Mutating a nanobody against a Dyadobacter response regulator receiver domain

The target is a response regulator receiver domain-containing protein from Dyadobacter, and the sequence used may be just one domain of it.

Target sequence: MKIPPFEVAIVDDNALVRHATRYMLSNNNINIAFEAENGQDCIEKMQQSSQKPDIIVLDMEMPIMTGFQAAVILKKNWPLTKIIAFSGRDDSESIRDILAAGADFFLSKHSEPAAFISLVRSASGLV

The binder is a 113-residue nanobody (VHH) with this starting sequence: DVQLVESGGGLVQPGGSLRLSCAASESIASFDAMAWYRQGPGEQRELVAVIIFNGFTYYADSVKGRFTISRDNAKNMVYLLMSNLRPEDTAVYYCNRDGKPPWGQGTQVTVSS

Backbone model:
């Protein structure tokens, strides 16, 4: 029996965060579509890809193009791809602004690893 | 600029243990990631272990099960506990937060009988 495939893109300007995140997702049998180091890079990879990721895990605090700017563009151009916003700012106002920008889900950078995996699976529609 | 100073290296016999320390000049609580790298003679610097803000860790296959990365935000320290050391672990060890220059001086670990 095949596990239904879904693919995740990781967008974060910190290479170590991308590396550890990719490792954890892969160890939980979650495929990685691509990694991007900023919002612009993410959008370029989305434009070049014939097969879009199901989920983008999007760091909200990036240089060049912020996660807010990226979320607006991603939701407009690829509305079927779910966005999990990943942020160290987890006050109610910040969460509201993040969701208003187009993110489908919010994940605090202070949450436990299990919460991250659980949310990714939930966002894929497998739950 | 954040200053990261590695210490705790030394000469140890195979099978031995050593704890490396990385002292930061600024609070590490705000760092998204901390990592240890190592560079053996004539080799490229390689990633050894990572710990990120949510507790995810990564270990290179060559050290998995033997090394443990940890952080102590109150002491502003990152650690690498190395157990069951082997001669191939001989290297200069560096800590870093994003895998980019500048690099510190590192701390030498030599595993030899």

The site spans a helix carrying target L16, V17, H19, A20, T21, Y23 and M24, the preceding loop residue N14, strand residue F86, a loop from K109 to E112, and helical P113 and F116. Numbering is sequential along each chain and follows no antibody scheme. All structures and binding effects described here come from computation, and none was measured. Each step mutates the best design so far and is compared with it.

The first step, A35L in CDR1, gives a large predicted loss. The alanine rests against target L16, and with leucine the complex cannot be modelled confidently. The space beside L16 is probably too tight for the larger side chain.

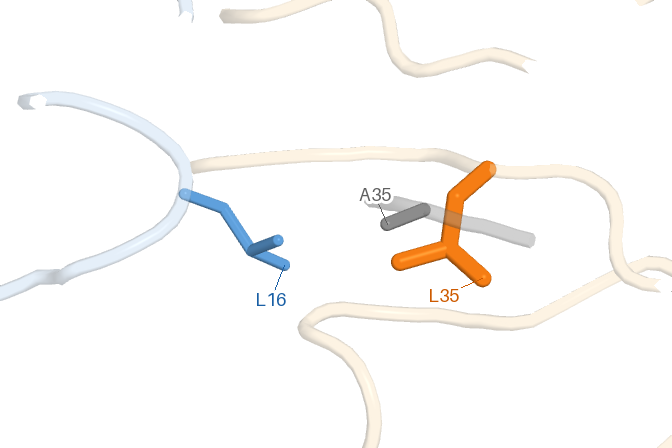
A35L beside target L16, with the old side chain in gray, the new one in orange and target residues in blue. Throughout, dashed lines are the polar contacts of just the one model drawn; some don't hold up in repeat predictions, and the text doesn't count them.

With M34Y, also in CDR1, predicted affinity falls. The methionine only grazes target L16, and the tyrosine makes no consistent contact. So small a change at the interface does not explain the result.

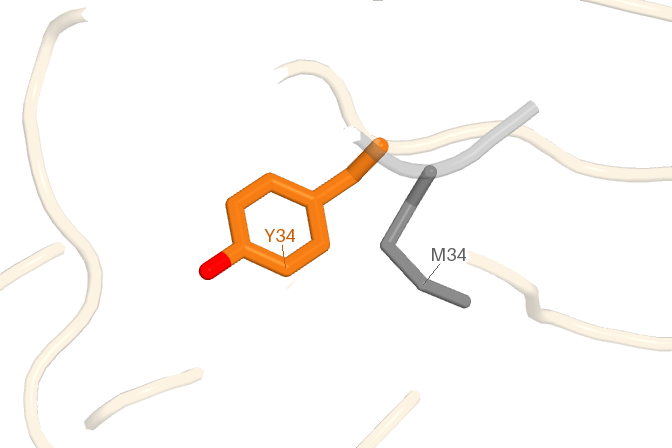
M34Y, with no target residue near enough to be drawn.

D32I is inferior by the score. This CDR1 aspartate forms a salt bridge with target K109, while lying near the like charges of target D12 and D59. Isoleucine removes both the attraction and the repulsion, and no reliable binding mode emerges.

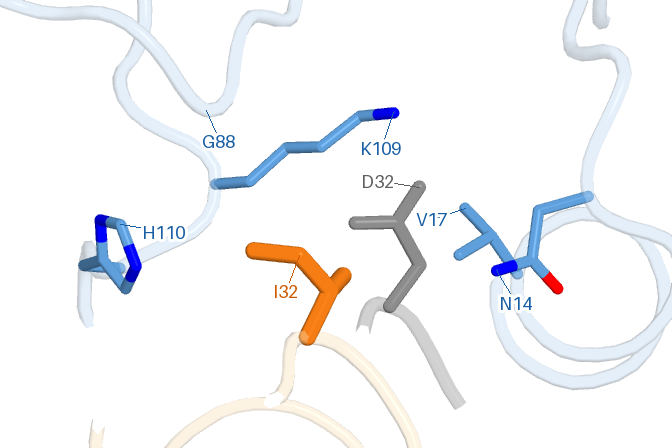
D32I with target N14, V17, G88, K109 and H110.

The CDR2 pair I52T/F56M leaves predicted binding about unchanged. Threonine loosens the isoleucine's hold on target V17 and A20. Methionine keeps the phenylalanine's contacts with target T21, M24 and P113 but not F116, and binder N54 gains a hydrogen bond to the backbone of target S111. The separate effects cannot be told apart, and the starting design stays.

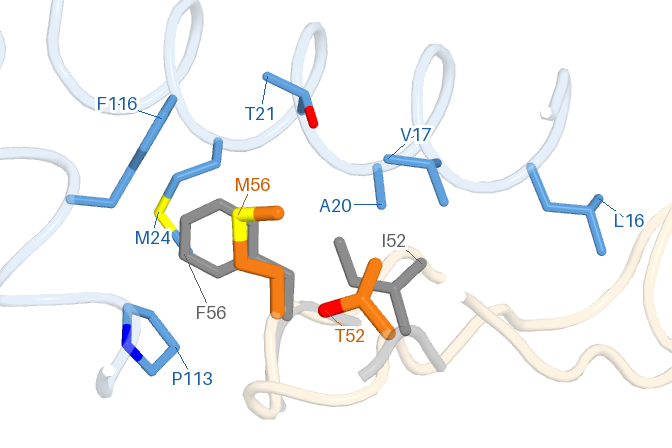
I52T/F56M with target L16, V17, A20, T21, M24, P113 and F116.

D32L brings a large predicted loss. As with isoleucine, the salt bridge to target K109 is impossible and the binder's placement becomes uncertain. A hydrophobic side chain seems ill suited to this charged corner.

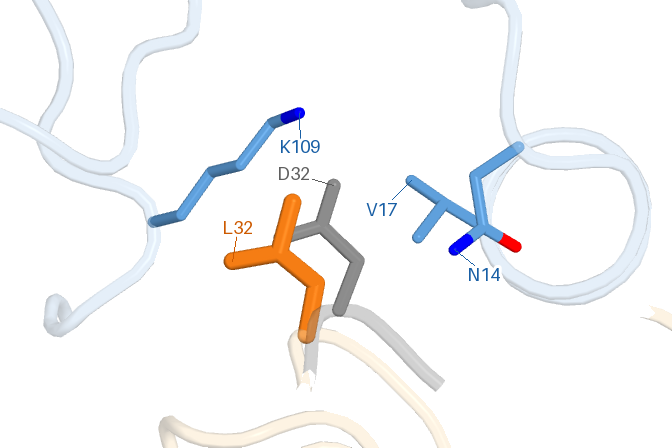
D32L with target N14, V17 and K109.

Predicted affinity falls sharply with A33V/N54Y. A33 in CDR1 lies against target L16, and N54 in CDR2 brushes target F86 and the loop around K109. Both side chains grow, and no dependable complex is predicted. Crowding at either position could be responsible.

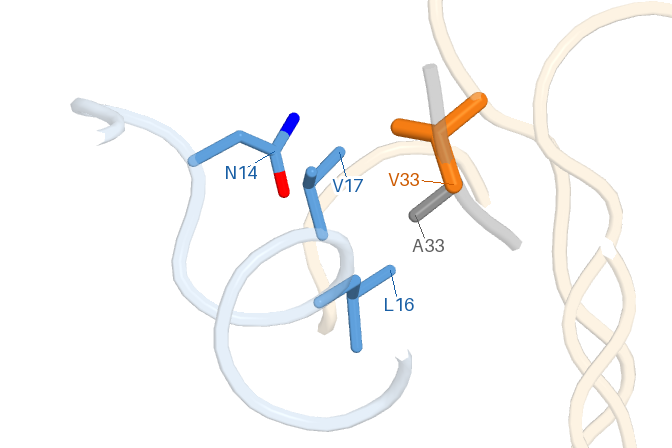
A33V with target N14, L16 and V17.

G99E in CDR3 makes little difference to the score. Glutamate reaches target L16, which glycine hardly meets, but binder Y58 loses target H19 and the backbone of binder R97 loses its hydrogen bond to target N14. These changes may cancel, and the mutation is not kept.

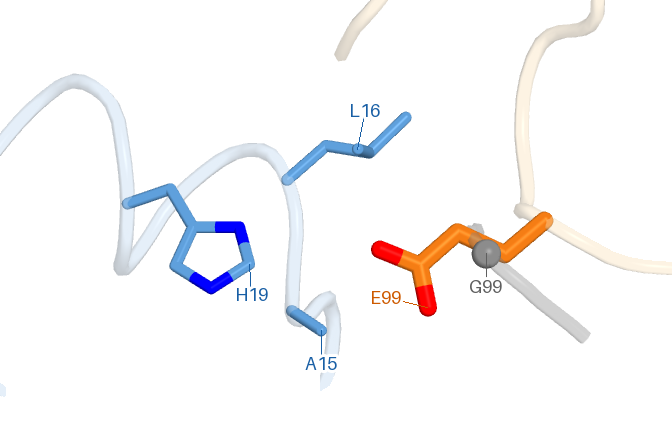
G99E with target A15, L16 and H19.

F53R/P101E gives a predicted gain and becomes the best design so far. In CDR2, the phenylalanine contacts target V17, F86 and K109, whereas arginine lies along K109 and H110. Position 101 in CDR3 has no lasting contact either way. Binder Y58 picks up target A20, D98 replaces R97 as the hydrogen-bond partner of target N14, and D32 is no longer close to target D12 and D59. Easing that repulsion may help, though this step cannot divide the credit between the mutations.

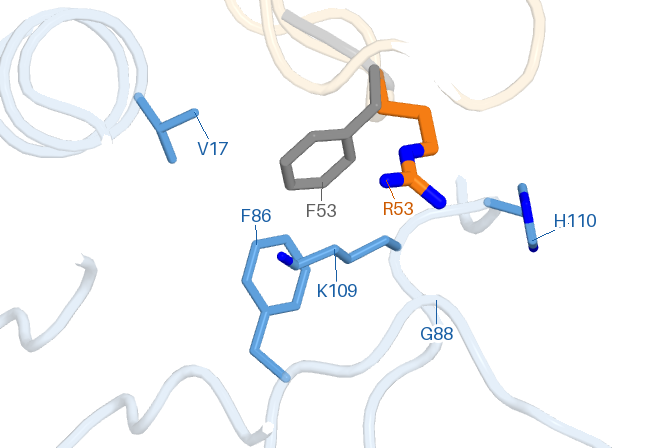
F53R with target V17, F86, G88, K109 and H110.

Predicted binding is reduced by T57G in CDR2. The threonine has only glancing contacts with target A20, Y23 and M24, and glycine has none that persist. Its neighbor F56 also loses target T21, F116 and I117, so a more flexible backbone may position that ring less well.

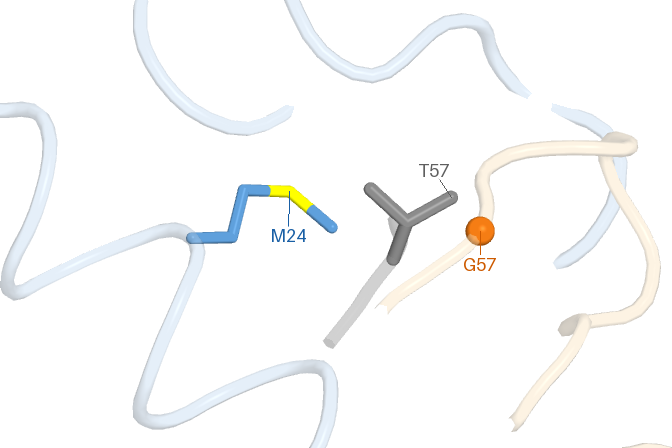
T57G with target M24.

D32N/E101P scores about level with the best design so far and is not adopted. Asparagine trades the salt bridge for light contact with target N14, V17 and K109, while the restored proline stays off the interface. Unless the two effects offset each other, position 32 needs a small polar residue more than a charge, and the earlier gain owes more to R53 than to E101.

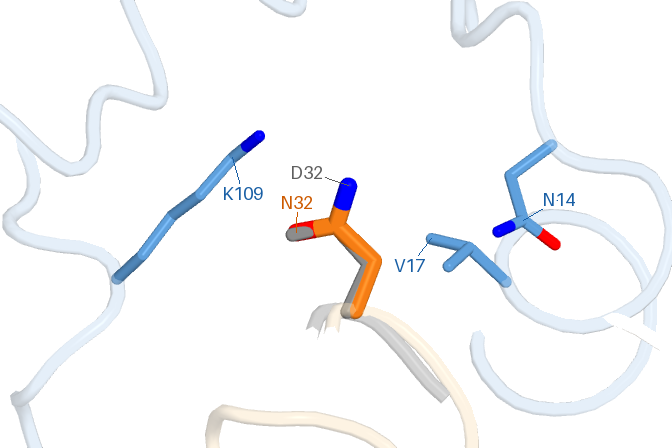
D32N with target N14, V17 and K109.

D32Y/F56K is far inferior by the score. It replaces the salt-bridge partner of target K109 with a bulky ring, and puts a charge where F56 covers target T21, M24, P113, F116 and I117. No trustworthy arrangement is found, and either mutation could be the cause.

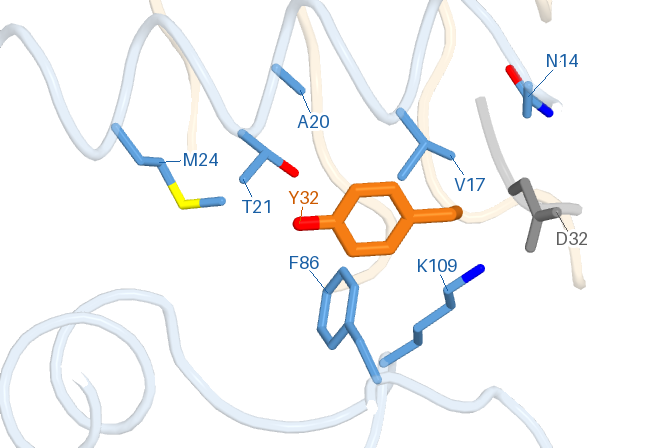
D32Y with target N14, V17, A20, T21, M24, F86 and K109.

For F56R/T57G, the predicted loss is large. Of the phenylalanine's partners, arginine retains only target P113, and glycine again gives up the threonine's light contacts. Binder I52 loses target V17, and D98 loses its bond to target N14. The drop exceeds that of T57G alone, suggesting that this mostly nonpolar patch accepts a charge poorly.

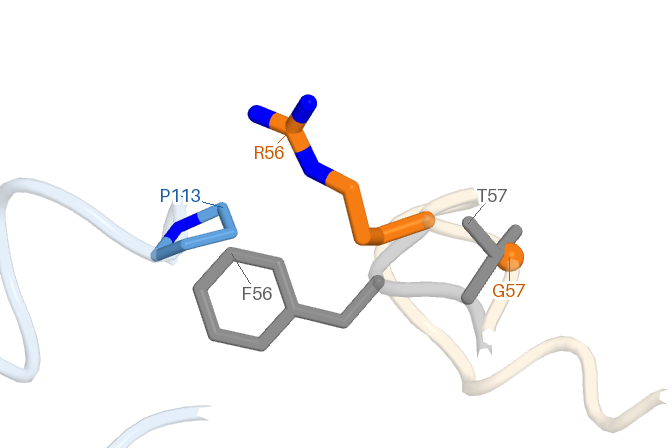
F56R/T57G with target P113, the old binder laid onto the new pose.

Y58L in CDR2 lowers predicted affinity. Tyrosine spans target H19, A20 and Y23, while leucine reaches only A20 and Y23. The broad aromatic ring probably covers this stretch of helix better.

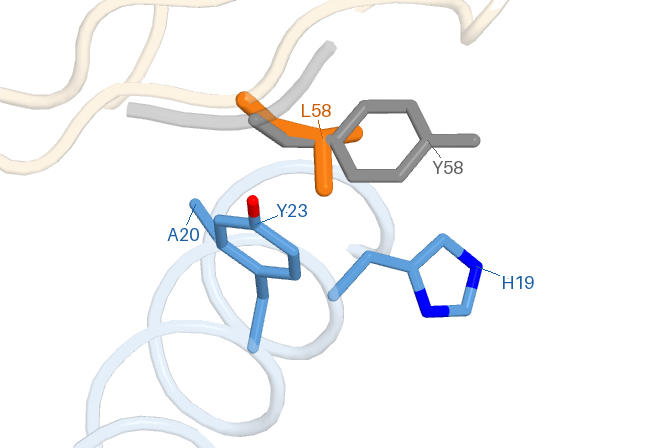
Y58L with target H19, A20 and Y23.

With G99Y, predicted binding is strongly reduced. Glycine's slight contact with target L16 disappears, and tyrosine finds no stable partner. Binder D32 again approaches target D12 and D59, and F56 loses target I117. Since glutamate was tolerated here earlier, the ring's bulk may be what disturbs the fit.

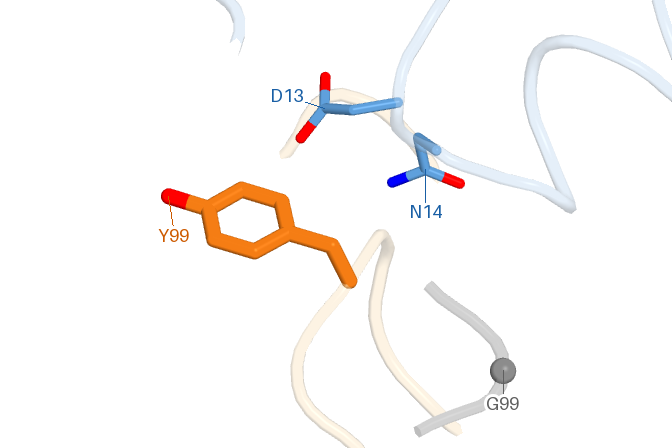
G99Y with target D13 and N14, the old binder laid onto the new pose.

F56Y/D98S produces no clear predicted gain or loss. Tyrosine keeps target M24 and P113 but exchanges T21, F116 and I117 for A20 and Y23. Serine in CDR3 gives up the aspartate's hydrogen bond to target N14, so that bond appears dispensable in this combination. Neither mutation is carried forward.

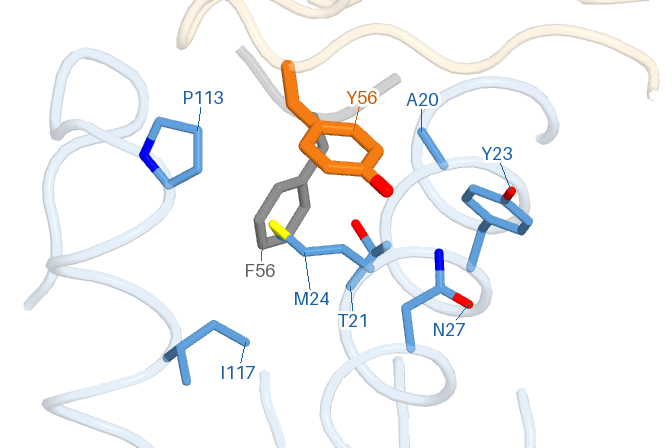
F56Y with target A20, T21, Y23, M24, N27, P113 and I117.

F56M on its own is superior by the score and becomes the best design so far. Methionine holds target T21, M24, P113 and F116, releasing only I117, and binder Y59 now meets target Y23. A flexible nonpolar chain may fit this patch better than a rigid ring. Its earlier, neutral appearance came with I52T and before F53R/P101E, either of which could account for the difference.

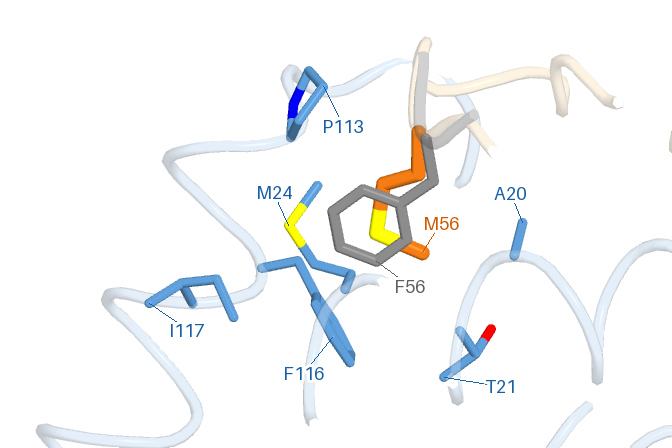
F56M with target A20, T21, M24, P113, F116 and I117.

N54V causes a steep fall in predicted affinity. Valine keeps the asparagine's backbone-to-backbone hydrogen bond with target K109 and adds contacts with F86, S111 and E112. However, binder Y59 loses target Y23, and D32 moves near target D12 and D59. The contacts alone do not explain so large a drop; a beta-branched residue may strain this CDR2 turn.

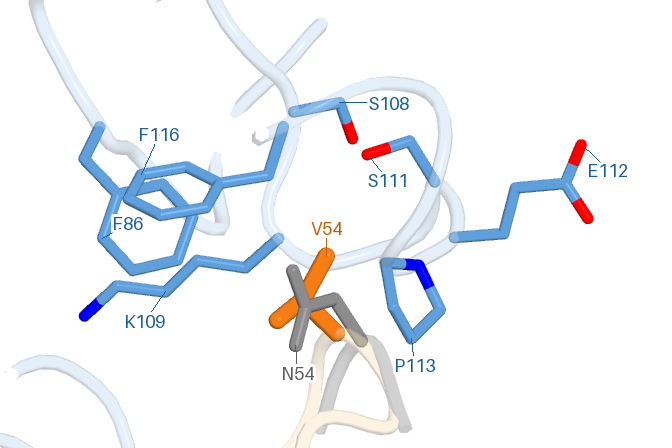
N54V with target F86, S108, K109, S111, E112, P113 and F116.

G55S/Y59R in CDR2 gives a large predicted loss. Where glycine skims target P113, serine hydrogen-bonds to the backbone of target H110, while arginine abandons the tyrosine's contact with target Y23. The binder shifts, separating its L47 from target L16 and its M56 from target T21, and breaking the backbone bond between N54 and target K109. Either mutation could drive the shift.

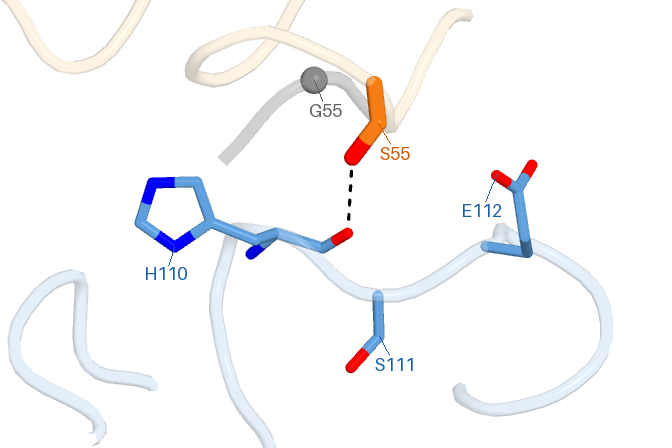
G55S with target H110, S111 and E112, the old binder laid onto the new pose.

The best design overall carries F53R/F56M/P101E. It is far superior to the start by the score, and its interface is modelled with confidence.

Final sequence: DVQLVESGGGLVQPGGSLRLSCAASESIASFDAMAWYRQGPGEQRELVAVIIRNGMTYYADSVKGRFTISRDNAKNMVYLLMSNLRPEDTAVYYCNRDGKEPWGQGTQVTVSS

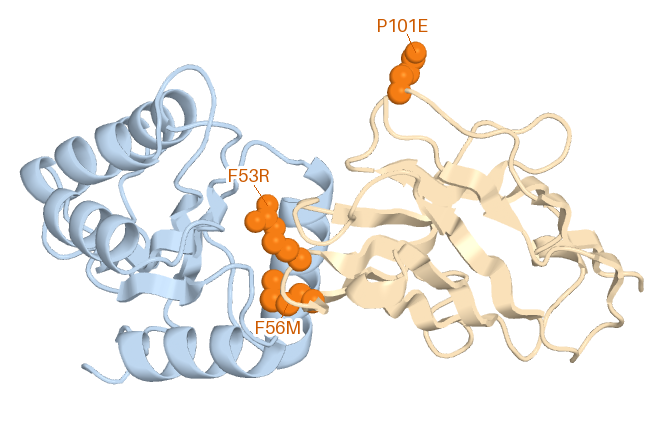
The final complex, target in pale blue and binder in pale orange, with side chains that differ from the start as orange spheres.

The predictions favor a binder that covers the target's helix with closely fitting, largely nonpolar side chains, mostly from CDR2. Binder A33, L47 and V50 surround target L16, with a small residue preferred at 35, and I52 meets target V17, A20 and F86. Position 56 does best with methionine against target T21, M24, P113 and F116, with T57 kept beside it. Position 58 favors tyrosine over leucine across target H19, A20 and Y23, and binder Y59 and K64 also contact Y23.

Around target K109, the predictions favor polar residues: aspartate or apparently asparagine at 32, arginine at 53, and asparagine at 54. Binder D98 hydrogen-bonds to target N14, though it may be replaceable. They argue against hydrophobic residues at 32, leucine at 35, tyrosine at 34 or 99, valine at 54, glycine at 57 and, on the evidence of paired mutations, a positive charge at 56. A33V/N54Y and G55S/Y59R are also disfavored, but only as pairs.